Variants of a nanobody designed against a head-tail adaptor protein

Target, a head-tail adaptor protein or one domain of it: METIEVWRGQSTTDTDGNPIQGKPVRVGTFQAMVAPTSTTDQTEENASPQTIEYTIHIRGSQPTGIQATDLIKVRGILLPVKGKPQVWNNLHGRHIGDVITVGEREG

Starting binder, a 117-residue nanobody (VHH): QLQLVESGGGLVQAGGSLRLSCTASGSTDYMGWFRQGPGKEREFVASIDWSDGTTYYVDSVKGRFTISRDNAKNTLYLQMNSLKSEDTAVYYCAASRGDPLSLRIHWGKGTRVTVSS

Backbone model:
Amino acid sequence: METIEVWRGQSTTDTDGNPIQGKPVRVGTFQAMVAPTSTTDQTEENASPQTIEYTIHIRGSQPTGIQATDLIKVRGILLPVKGKPQVWNNLHGRHIGDVITVGEREG
Amino acid sequence: QLQLVESGGGLVQAGGSLRLSCTASGSTDYMGWFRQGPGKEREFVASIDWSDGTTYYVDSVKGRFTISRDNAKNTLYLQMNSLKSEDTAVYYCAASRGDPLSLRIHWGKGTRVTVSS
Repeated sequence: METIEVWRGQSTTDTDGNPIQGKPVRVGTFQAMVAPTSTTDQTEENASPQTIEYTIHIRGSQPTGIQATDLIKVRGILLPVKGKPQVWNNLHGRHIGDVITVGEREG
Repeated sequence: QLQLVESGGGLVQAGGSLRLSCTASGSTDYMGWFRQGPGKEREFVASIDWSDGTTYYVDSVKGRFTISRDNAKNTLYLQMNSLKSEDTAVYYCAASRGDPLSLRIHWGKGTRVTVSS
């Protein structure tokens, strides 16, 4: 279990009313299991640049509220959420956990 | 344009010590160490959160490796003690500027550490 932080971008405006993107702020913290995301299709050492990608598992009784546009600080590094956050419930509809993939954006 | 230059790798006997250094060409919000052994994927070793100094380590190096920094020199250190043959790898410095428009990790060229038995 490791502490992860959820960071969310802020929209602001300049003096002319044009939208600008502000700095992200921390909106929450959770205890999570952090695992490397499997890359089972990688067959060549130099087929693509190495990237950082983690699968983050957060258990709890309430959904985390993590959004696809959020940034996750894990092991001191800020990584965007990739894809759609997964929310898992038991057979009675009670929340049991969230599964979040995070990784470098293609630049 | 951020550049990272590692140094301090070499050949060392098992049980020995090495100290790695990585100097960044500009300011960063994150710095850390990764390593890649022969035929393996690059794996996390240790990092420092630049904002509060919190350190992180992979379990296999806890108690043997110590990460530290010198903010005035933009330099990250990895003190590696009690080295094992399993620690043989190319060690890479990683850094991020925390730019919200580009959350990209910058990598150094790496420094080789070989631990002989």

The site comprised target strand residues Ile77 and Pro80 and loop residues including Gln50, Ile52, Arg75, Gly76 and Glu104. Initially, binder Phe34, Ile105 and Trp107 gathered around target Ile52, while binder Tyr30, Phe44, Ser47 and Tyr56 met the target's Arg75–Ile77 segment. All structures and binding outcomes were computed predictions, and none was measured experimentally. Numbering ran sequentially along each chain, without an antibody scheme, and every mutation was in the binder.

1. With p.Asp52Gly, p.Asp99Gly and p.Arg104Asn, predicted affinity was far lower than for the starting design. Neither binder aspartate had held a steady contact, and binder Arg104 had only grazed target Gly107. The variant could not be placed reliably, and these sparse contacts did not explain the loss.

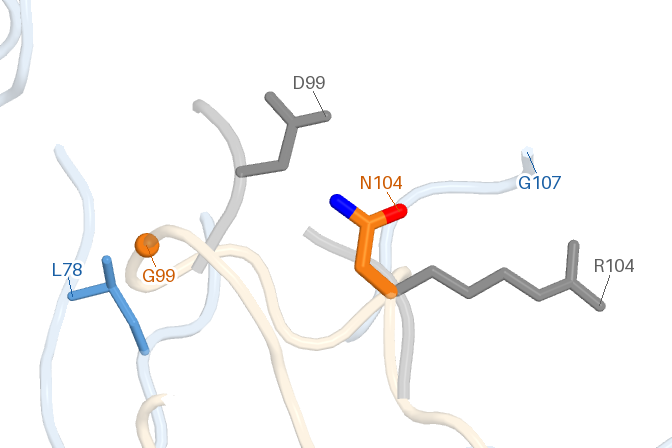
Mutations p.Arg104Asn and p.Asp99Gly overlaid on the earlier pose, with old side chains gray, new ones orange, and target Leu78 and Gly107 blue. The close-ups each come from a single predicted structure, whose polar contacts are dashed; only those that persist from model to model count as bonds in the text.

2. Combining p.Tyr56Pro, p.Leu103Asn and p.Ile105Phe sent computed binding sharply down. Binder Tyr56 had rested against target Arg75 and Gly76, Leu103 against target Pro80, and Ile105 against target Ile52, Ile77 and Glu104. No dependable pose emerged. Disturbing three packing positions with a rigid proline, a polar amide and a larger ring may have been too much at once.

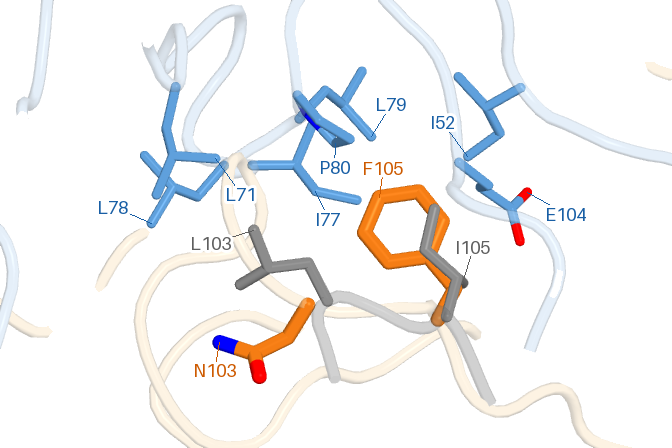
Mutations p.Ile105Phe and p.Leu103Asn on the earlier pose, near target Ile52, Ile77, Pro80 and Glu104.

3. The set p.Tyr30Glu, p.Asp99Ser and p.Ile105Gly was predicted to be severely damaging. Binder Tyr30 and Ile105 had both covered target Ile77. A carboxylate and a residue without a side chain would probably cover that nonpolar surface poorly, although the new complex was too uncertain to show this.

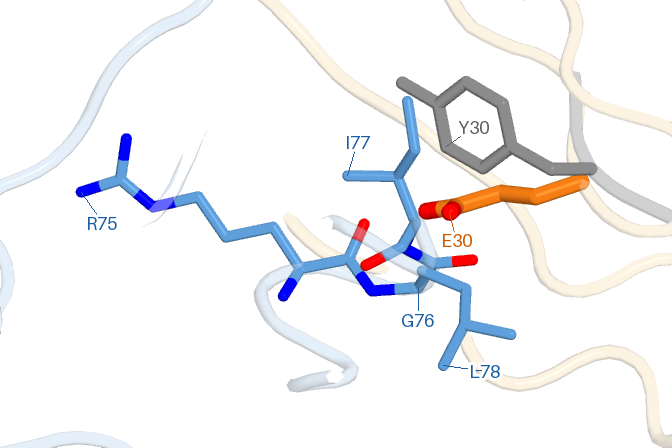
Mutation p.Tyr30Glu on the earlier pose, beside target Arg75 to Leu78.

4. Predicted binding was much weaker with p.Asp49Gly, p.Leu101Val and p.Arg104Gly. Glycine could not maintain the salt bridge from binder Asp49 to target Lys73, while the other two positions had made little or no contact. Added backbone flexibility may also have mattered, but without a reliable pose the cause remained open.

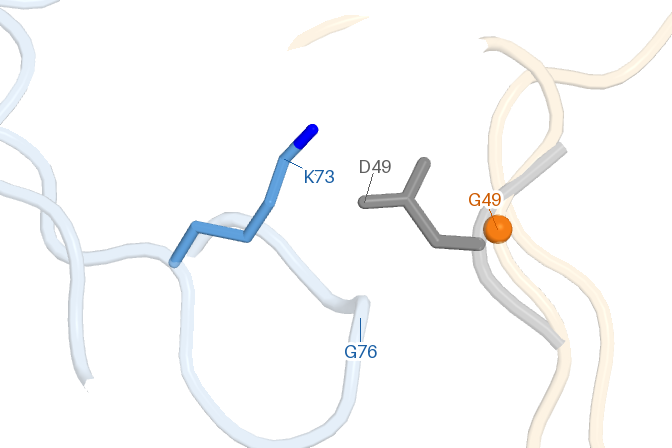
Mutation p.Asp49Gly on the earlier pose, with target Lys73 and Gly76.

5. The variant carrying p.Tyr30Ile, p.Ser51Gln and p.Tyr56Gln had far lower predicted affinity. Both binder tyrosines had lain against target Gly76 and its neighbors, whereas binder Ser51 had only brushed target Lys73. Removing both rings may have loosened the fit on this loop, though no new contacts could be assigned.

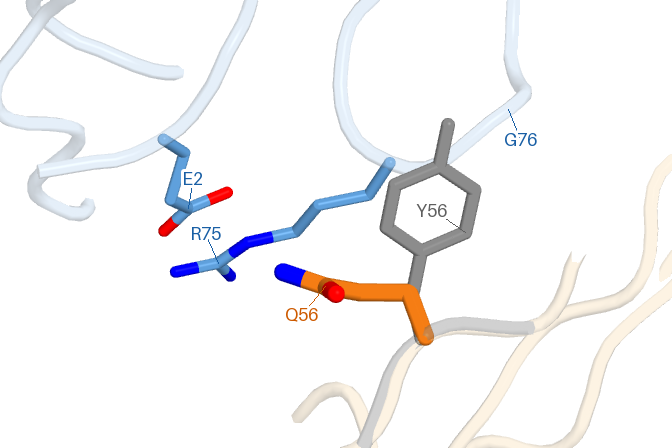
Mutation p.Tyr56Gln on the earlier pose, near target Glu2, Arg75 and Gly76.

6. Together, p.Tyr30Asp, p.Tyr56Ile and p.Leu103Ile were expected to hurt greatly. The same two rings were removed, and the binder side chain touching target Pro80 changed its branching. A charge near nonpolar target Ile77 was one possible liability, but the binder's placement was unresolved.

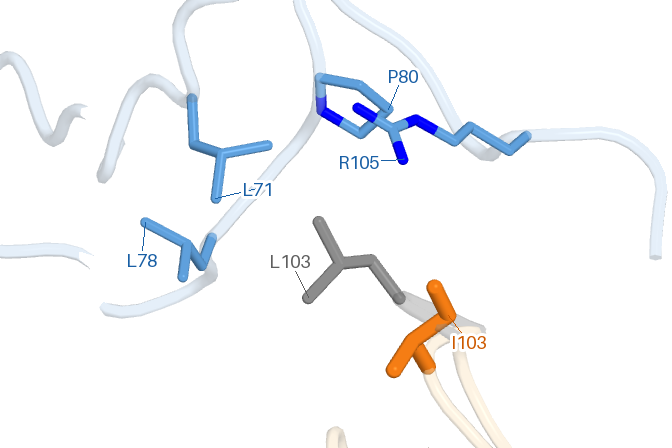
Mutation p.Leu103Ile on the earlier pose, with target Leu71, Leu78 and Pro80.

7. Computed binding went down with p.Tyr56Trp, p.Pro100Ile and p.Leu101Val. Of the replaced binder residues, only Tyr56 had made steady contact, with target Arg75 and Gly76. The larger indole may have fitted less well, but the pose was uncertain and the other mutations could have reshaped the binder's loop.

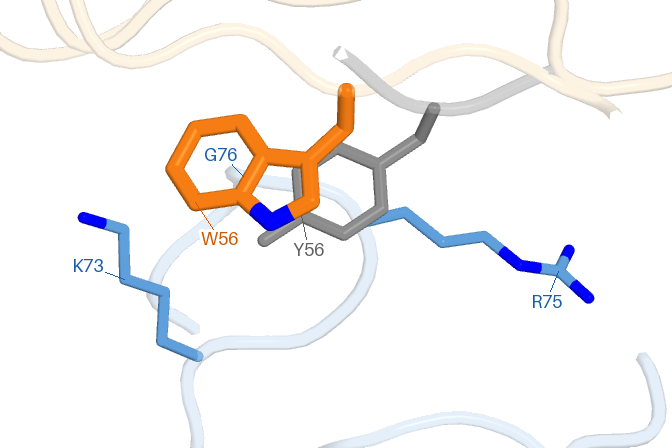
Mutation p.Tyr56Trp beside target Lys73, Arg75 and Gly76.

8. Introducing p.Tyr56Asn, p.Arg104Leu and p.Ile105Tyr made predicted binding much weaker, leaving the starting sequence as the best design so far. Binder Ile105 had nestled against target Ile52 and Ile77, where a bulky phenol might not fit, and asparagine offered less packing surface than binder Tyr56. No trustworthy pose was available to check either idea.

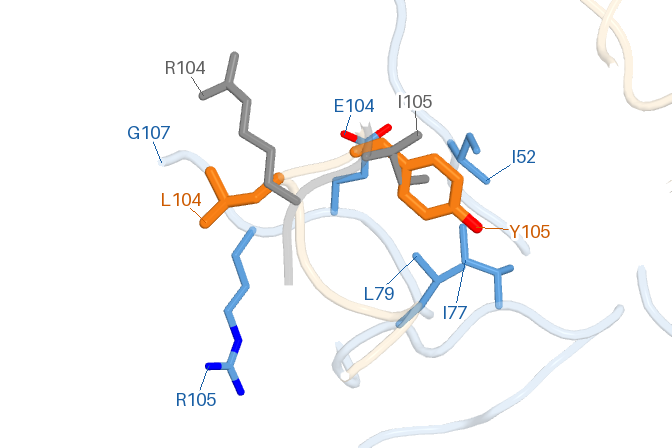
Mutations p.Ile105Tyr and p.Arg104Leu on the earlier pose, near target Ile52, Ile77, Glu104 and Gly107.

9. With p.Tyr30Thr, p.Ser96Gln and p.Leu103Val, predicted affinity was far higher, and this variant became the best design so far. Binder Ser96 had made no steady contact, whereas Gln96 packed against target Ile77 and Leu78 and hydrogen-bonded to the latter's backbone. Binder Thr30 gave up the tyrosine's contact with target Ile77 but hydrogen-bonded to the backbone of target Gly76. Binder Val103 kept target Pro80 and added target Leu71. Elsewhere, binder Phe34 reached target Ile77, Pro100 reached target Lys23, and Trp107 gained a hydrogen bond to target Glu104. Polar groups at the right distance to meet exposed backbone plausibly contributed, although no mutation was tested alone.

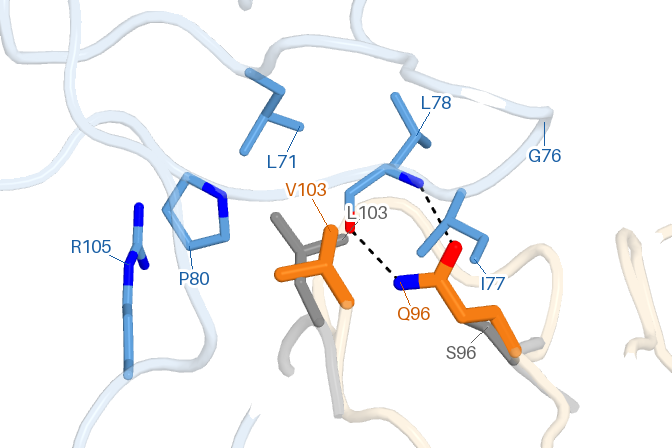
Mutations p.Leu103Val and p.Ser96Gln with target Leu71, Ile77, Leu78 and Pro80.

10. On this new background, p.Thr30Gly, p.Pro100Asp and p.Val103Tyr were predicted to be damaging. Binder Gly30 lost the hydrogen bond to target Gly76, and Asp100 lost the proline's packing against target Lys23 and Pro24. Binder Tyr103 touched target Pro24, Leu71 and Leu78 but left target Pro80. The ring's wider reach apparently did not make up for these losses.

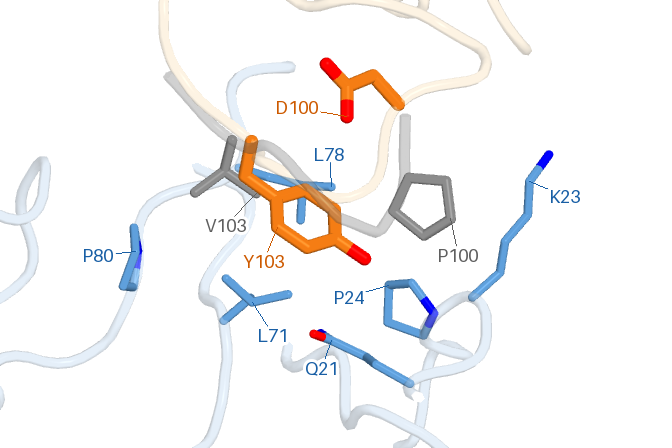
Mutations p.Val103Tyr and p.Pro100Asp near target Lys23, Pro24, Leu71, Leu78 and Pro80.

11. Computed binding went down steeply with p.Thr30Tyr, p.Gln96Arg and p.Val103Leu. Binder positions 30 and 103 regained their starting residues and contacts, while Arg96 still hydrogen-bonded to the backbone of target Leu78. The pose shifted, and the contacts recently gained by binder Phe34, Pro100 and Trp107 disappeared. That backbone bond alone therefore seemed insufficient to preserve the improvement.

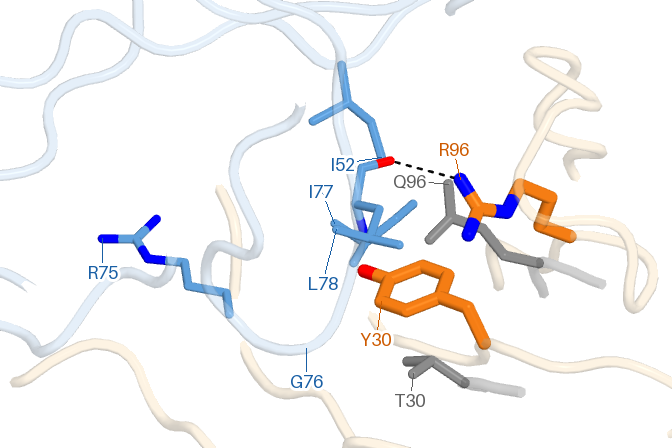
Mutations p.Gln96Arg and p.Thr30Tyr with target Ile52 and Arg75 to Leu78.

12. The combination p.Gly98Ile, p.Asp99Thr and p.Pro100Gly gave stronger predicted binding and was carried forward as the best design so far. Binder Ile98 lay against target Leu78, where glycine had made no steady contact. Binder Thr99, like the aspartate, had no steady partner, and Gly100 only skimmed target Pro24. Binder Leu101 now reached target Gly9 and Pro24, and Phe44 reached target Ile77. In exchange, binder Asp49 lost its salt bridge to target Lys73, and Thr30 and Gln96 lost some packing while keeping their hydrogen bonds. New nonpolar contacts, perhaps aided by a more flexible loop, appeared to outweigh those costs.

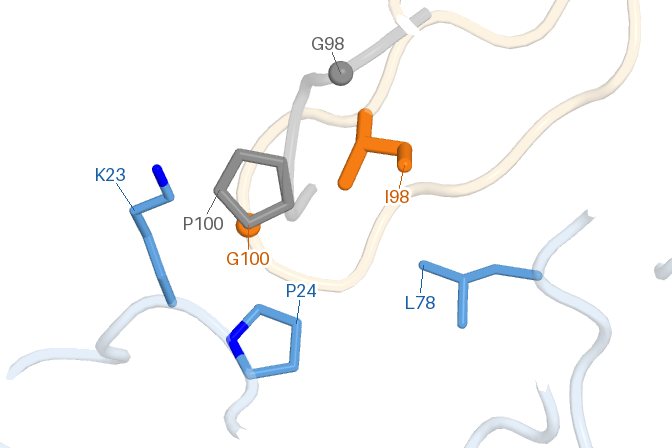
Mutations p.Pro100Gly and p.Gly98Ile beside target Lys23, Pro24 and Leu78.

13. Adding p.Ser47Asp, p.Gly100Leu and p.Ile105Met was expected to hurt severely. Binder Ser47 had hydrogen-bonded to the backbone of target Arg75, and a charged aspartate could not replace its hydroxyl as a donor. Flexible methionine might also have fitted target Ile52 and Ile77 less snugly. Both explanations remained tentative because the variant had no well-defined placement.

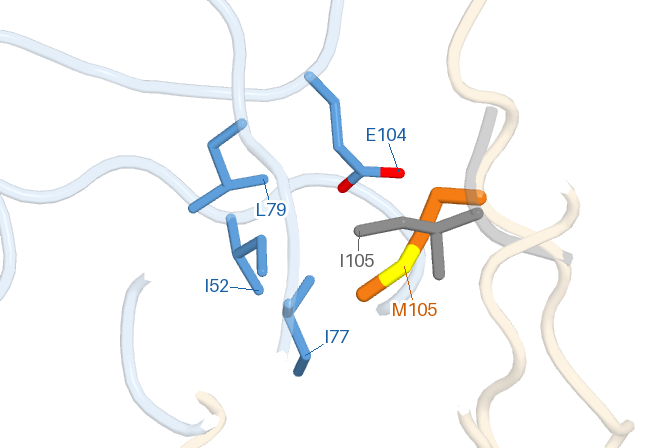
Mutation p.Ile105Met on the earlier pose, with target Ile52, Ile77, Leu79 and Glu104.

14. Predicted affinity was lower with p.Gln96Leu, p.Ile98Val and p.Ile105Leu. Binder Leu96 and Val98 both still touched target Leu78, but the glutamine's hydrogen bond was gone. Binder Leu105 lost target Ile77, and binder Trp107 lost both its packing and its hydrogen bond with target Glu104. Nonpolar character alone seemed not to replace the amide at position 96 or the isoleucine shape at 105.

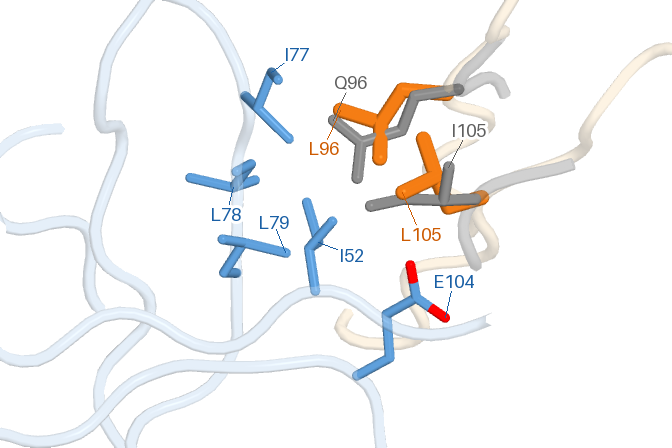
Mutations p.Ile105Leu and p.Gln96Leu near target Ile52, Ile77, Leu78 and Glu104.

15. The mutations p.Thr30Leu, p.Leu101Asn and p.Ile105Trp made predicted binding far weaker. Binder Leu30 lacked the hydrogen bond to target Gly76, Asn101 moved from target Gly9, Gln21 and Pro24 to target Thr69, and Trp105 lost target Ile52, as did binder Trp107. The pose shifted, possibly to accommodate the added bulk, and binder Ser47 switched its backbone partner from target Arg75 to Gly76. The salt bridge from binder Asp49 to target Lys73 returned without rescuing the variant.

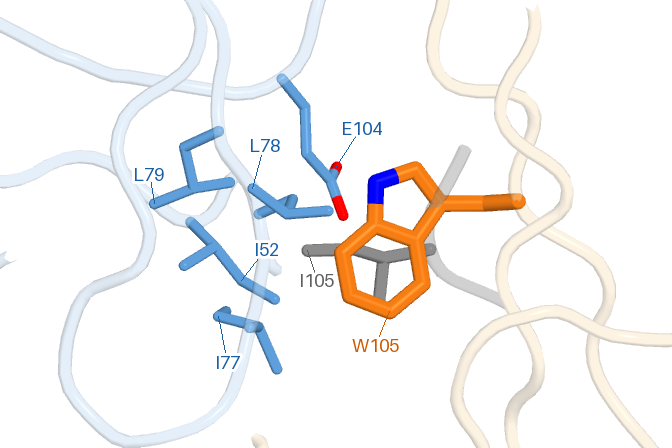
Mutation p.Ile105Trp with target Ile52, Ile77 and Glu104.

16. The set p.Tyr56Val, p.Gly100Tyr and p.Leu101Pro was predicted to be tolerated, with computed binding about unchanged, and was not carried forward. Binder Val56 kept target Arg75 but lost Gly76, and binder Phe44 lost target Ile77. Binder Tyr100 spread over target Gln21, Gly22, Pro24 and Leu71, while Pro101 left that patch and made a hydrogen bond through its backbone to target Arg105. The tyrosine may have taken over the role of binder Leu101.

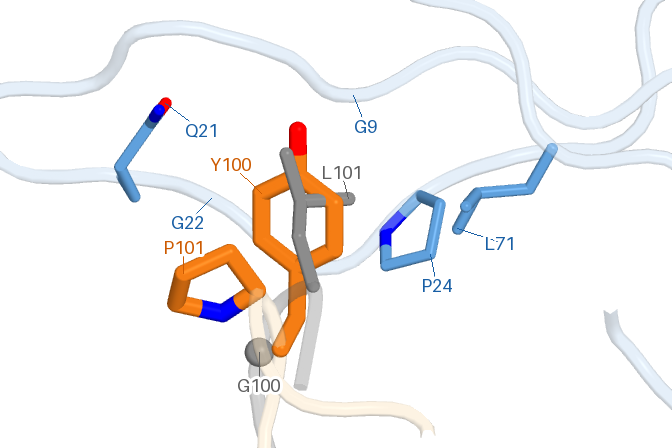
Mutations p.Gly100Tyr and p.Leu101Pro near target Gly9, Gln21, Gly22, Pro24 and Leu71.

17. With p.Tyr56Glu, p.Gln96Arg and p.Val103Trp, computed binding went far down. Binder Gln96 had bonded to the backbone of target Leu78, Val103 had fitted against target Leu71, Leu78 and Pro80, and Tyr56 had covered target Arg75 and Gly76. Two larger side chains may have crowded the strand, although the model gave no credible arrangement to inspect.

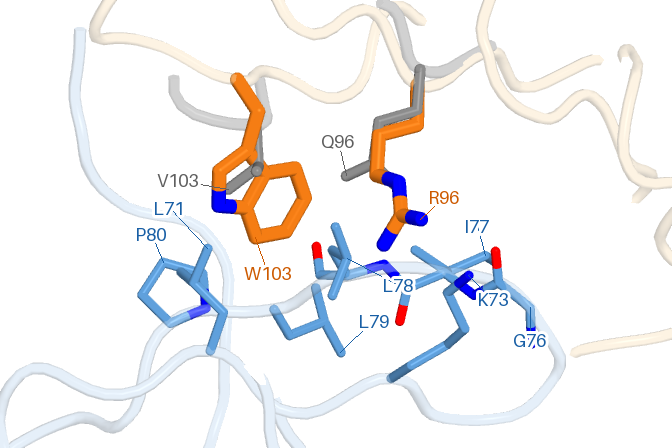
Mutations p.Val103Trp and p.Gln96Arg on the earlier pose, with target Leu71 and Gly76 to Pro80.

The best design overall was variant 12, which carried p.Tyr30Thr, p.Ser96Gln, p.Gly98Ile, p.Asp99Thr, p.Pro100Gly and p.Leu103Val. Its predicted binding was far stronger than that of the starting design, and its interface was modelled with moderate confidence.

Final sequence: QLQLVESGGGLVQAGGSLRLSCTASGSTDTMGWFRQGPGKEREFVASIDWSDGTTYYVDSVKGRFTISRDNAKNTLYLQMNSLKSEDTAVYYCAAQRITGLSVRIHWGKGTRVTVSS

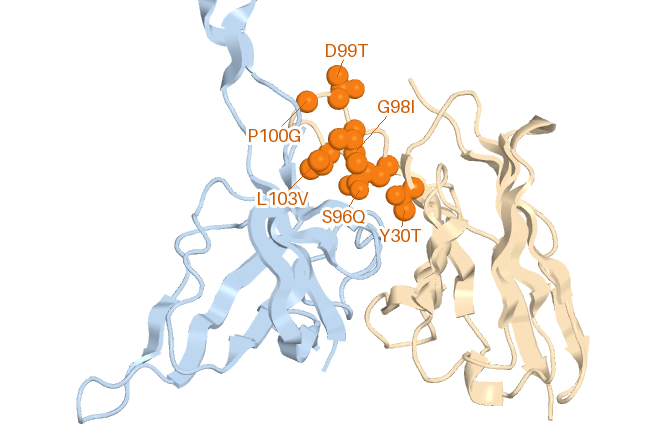
The whole final complex, with the target pale blue, the binder pale orange, and side chains that differ from the start as orange spheres.

Because mutations always came in groups, preferences at single positions were inferences. The predictions favored a binder that hydrogen-bonded to the target backbone at Arg75, Gly76 and Leu78, using small hydroxyl side chains at binder positions 47 and 30 and glutamine at 96. Binder Arg42 and Trp107 added bonds to the backbone of the target's Pro49–Thr51 loop.

Around these bonds, the predictions favored compact, branched nonpolar side chains: binder Ile105 against target Ile52 and Ile77, Ile98 against target Leu78, and Val103 against target Leu71, Leu78 and Pro80. Binder Phe34, Phe44, Tyr56 and Trp107 supplied aromatic packing, although valine at 56 was tolerated in one combination. Either binder Leu101 or a tyrosine at 100 could cover the patch around target Pro24, and the salt bridge to target Lys73 appeared dispensable. The predictions disfavored combinations that replaced binder Ile105, put an aromatic ring at 103, introduced an acid at 30 or 47, or gave up Thr30 or Gln96.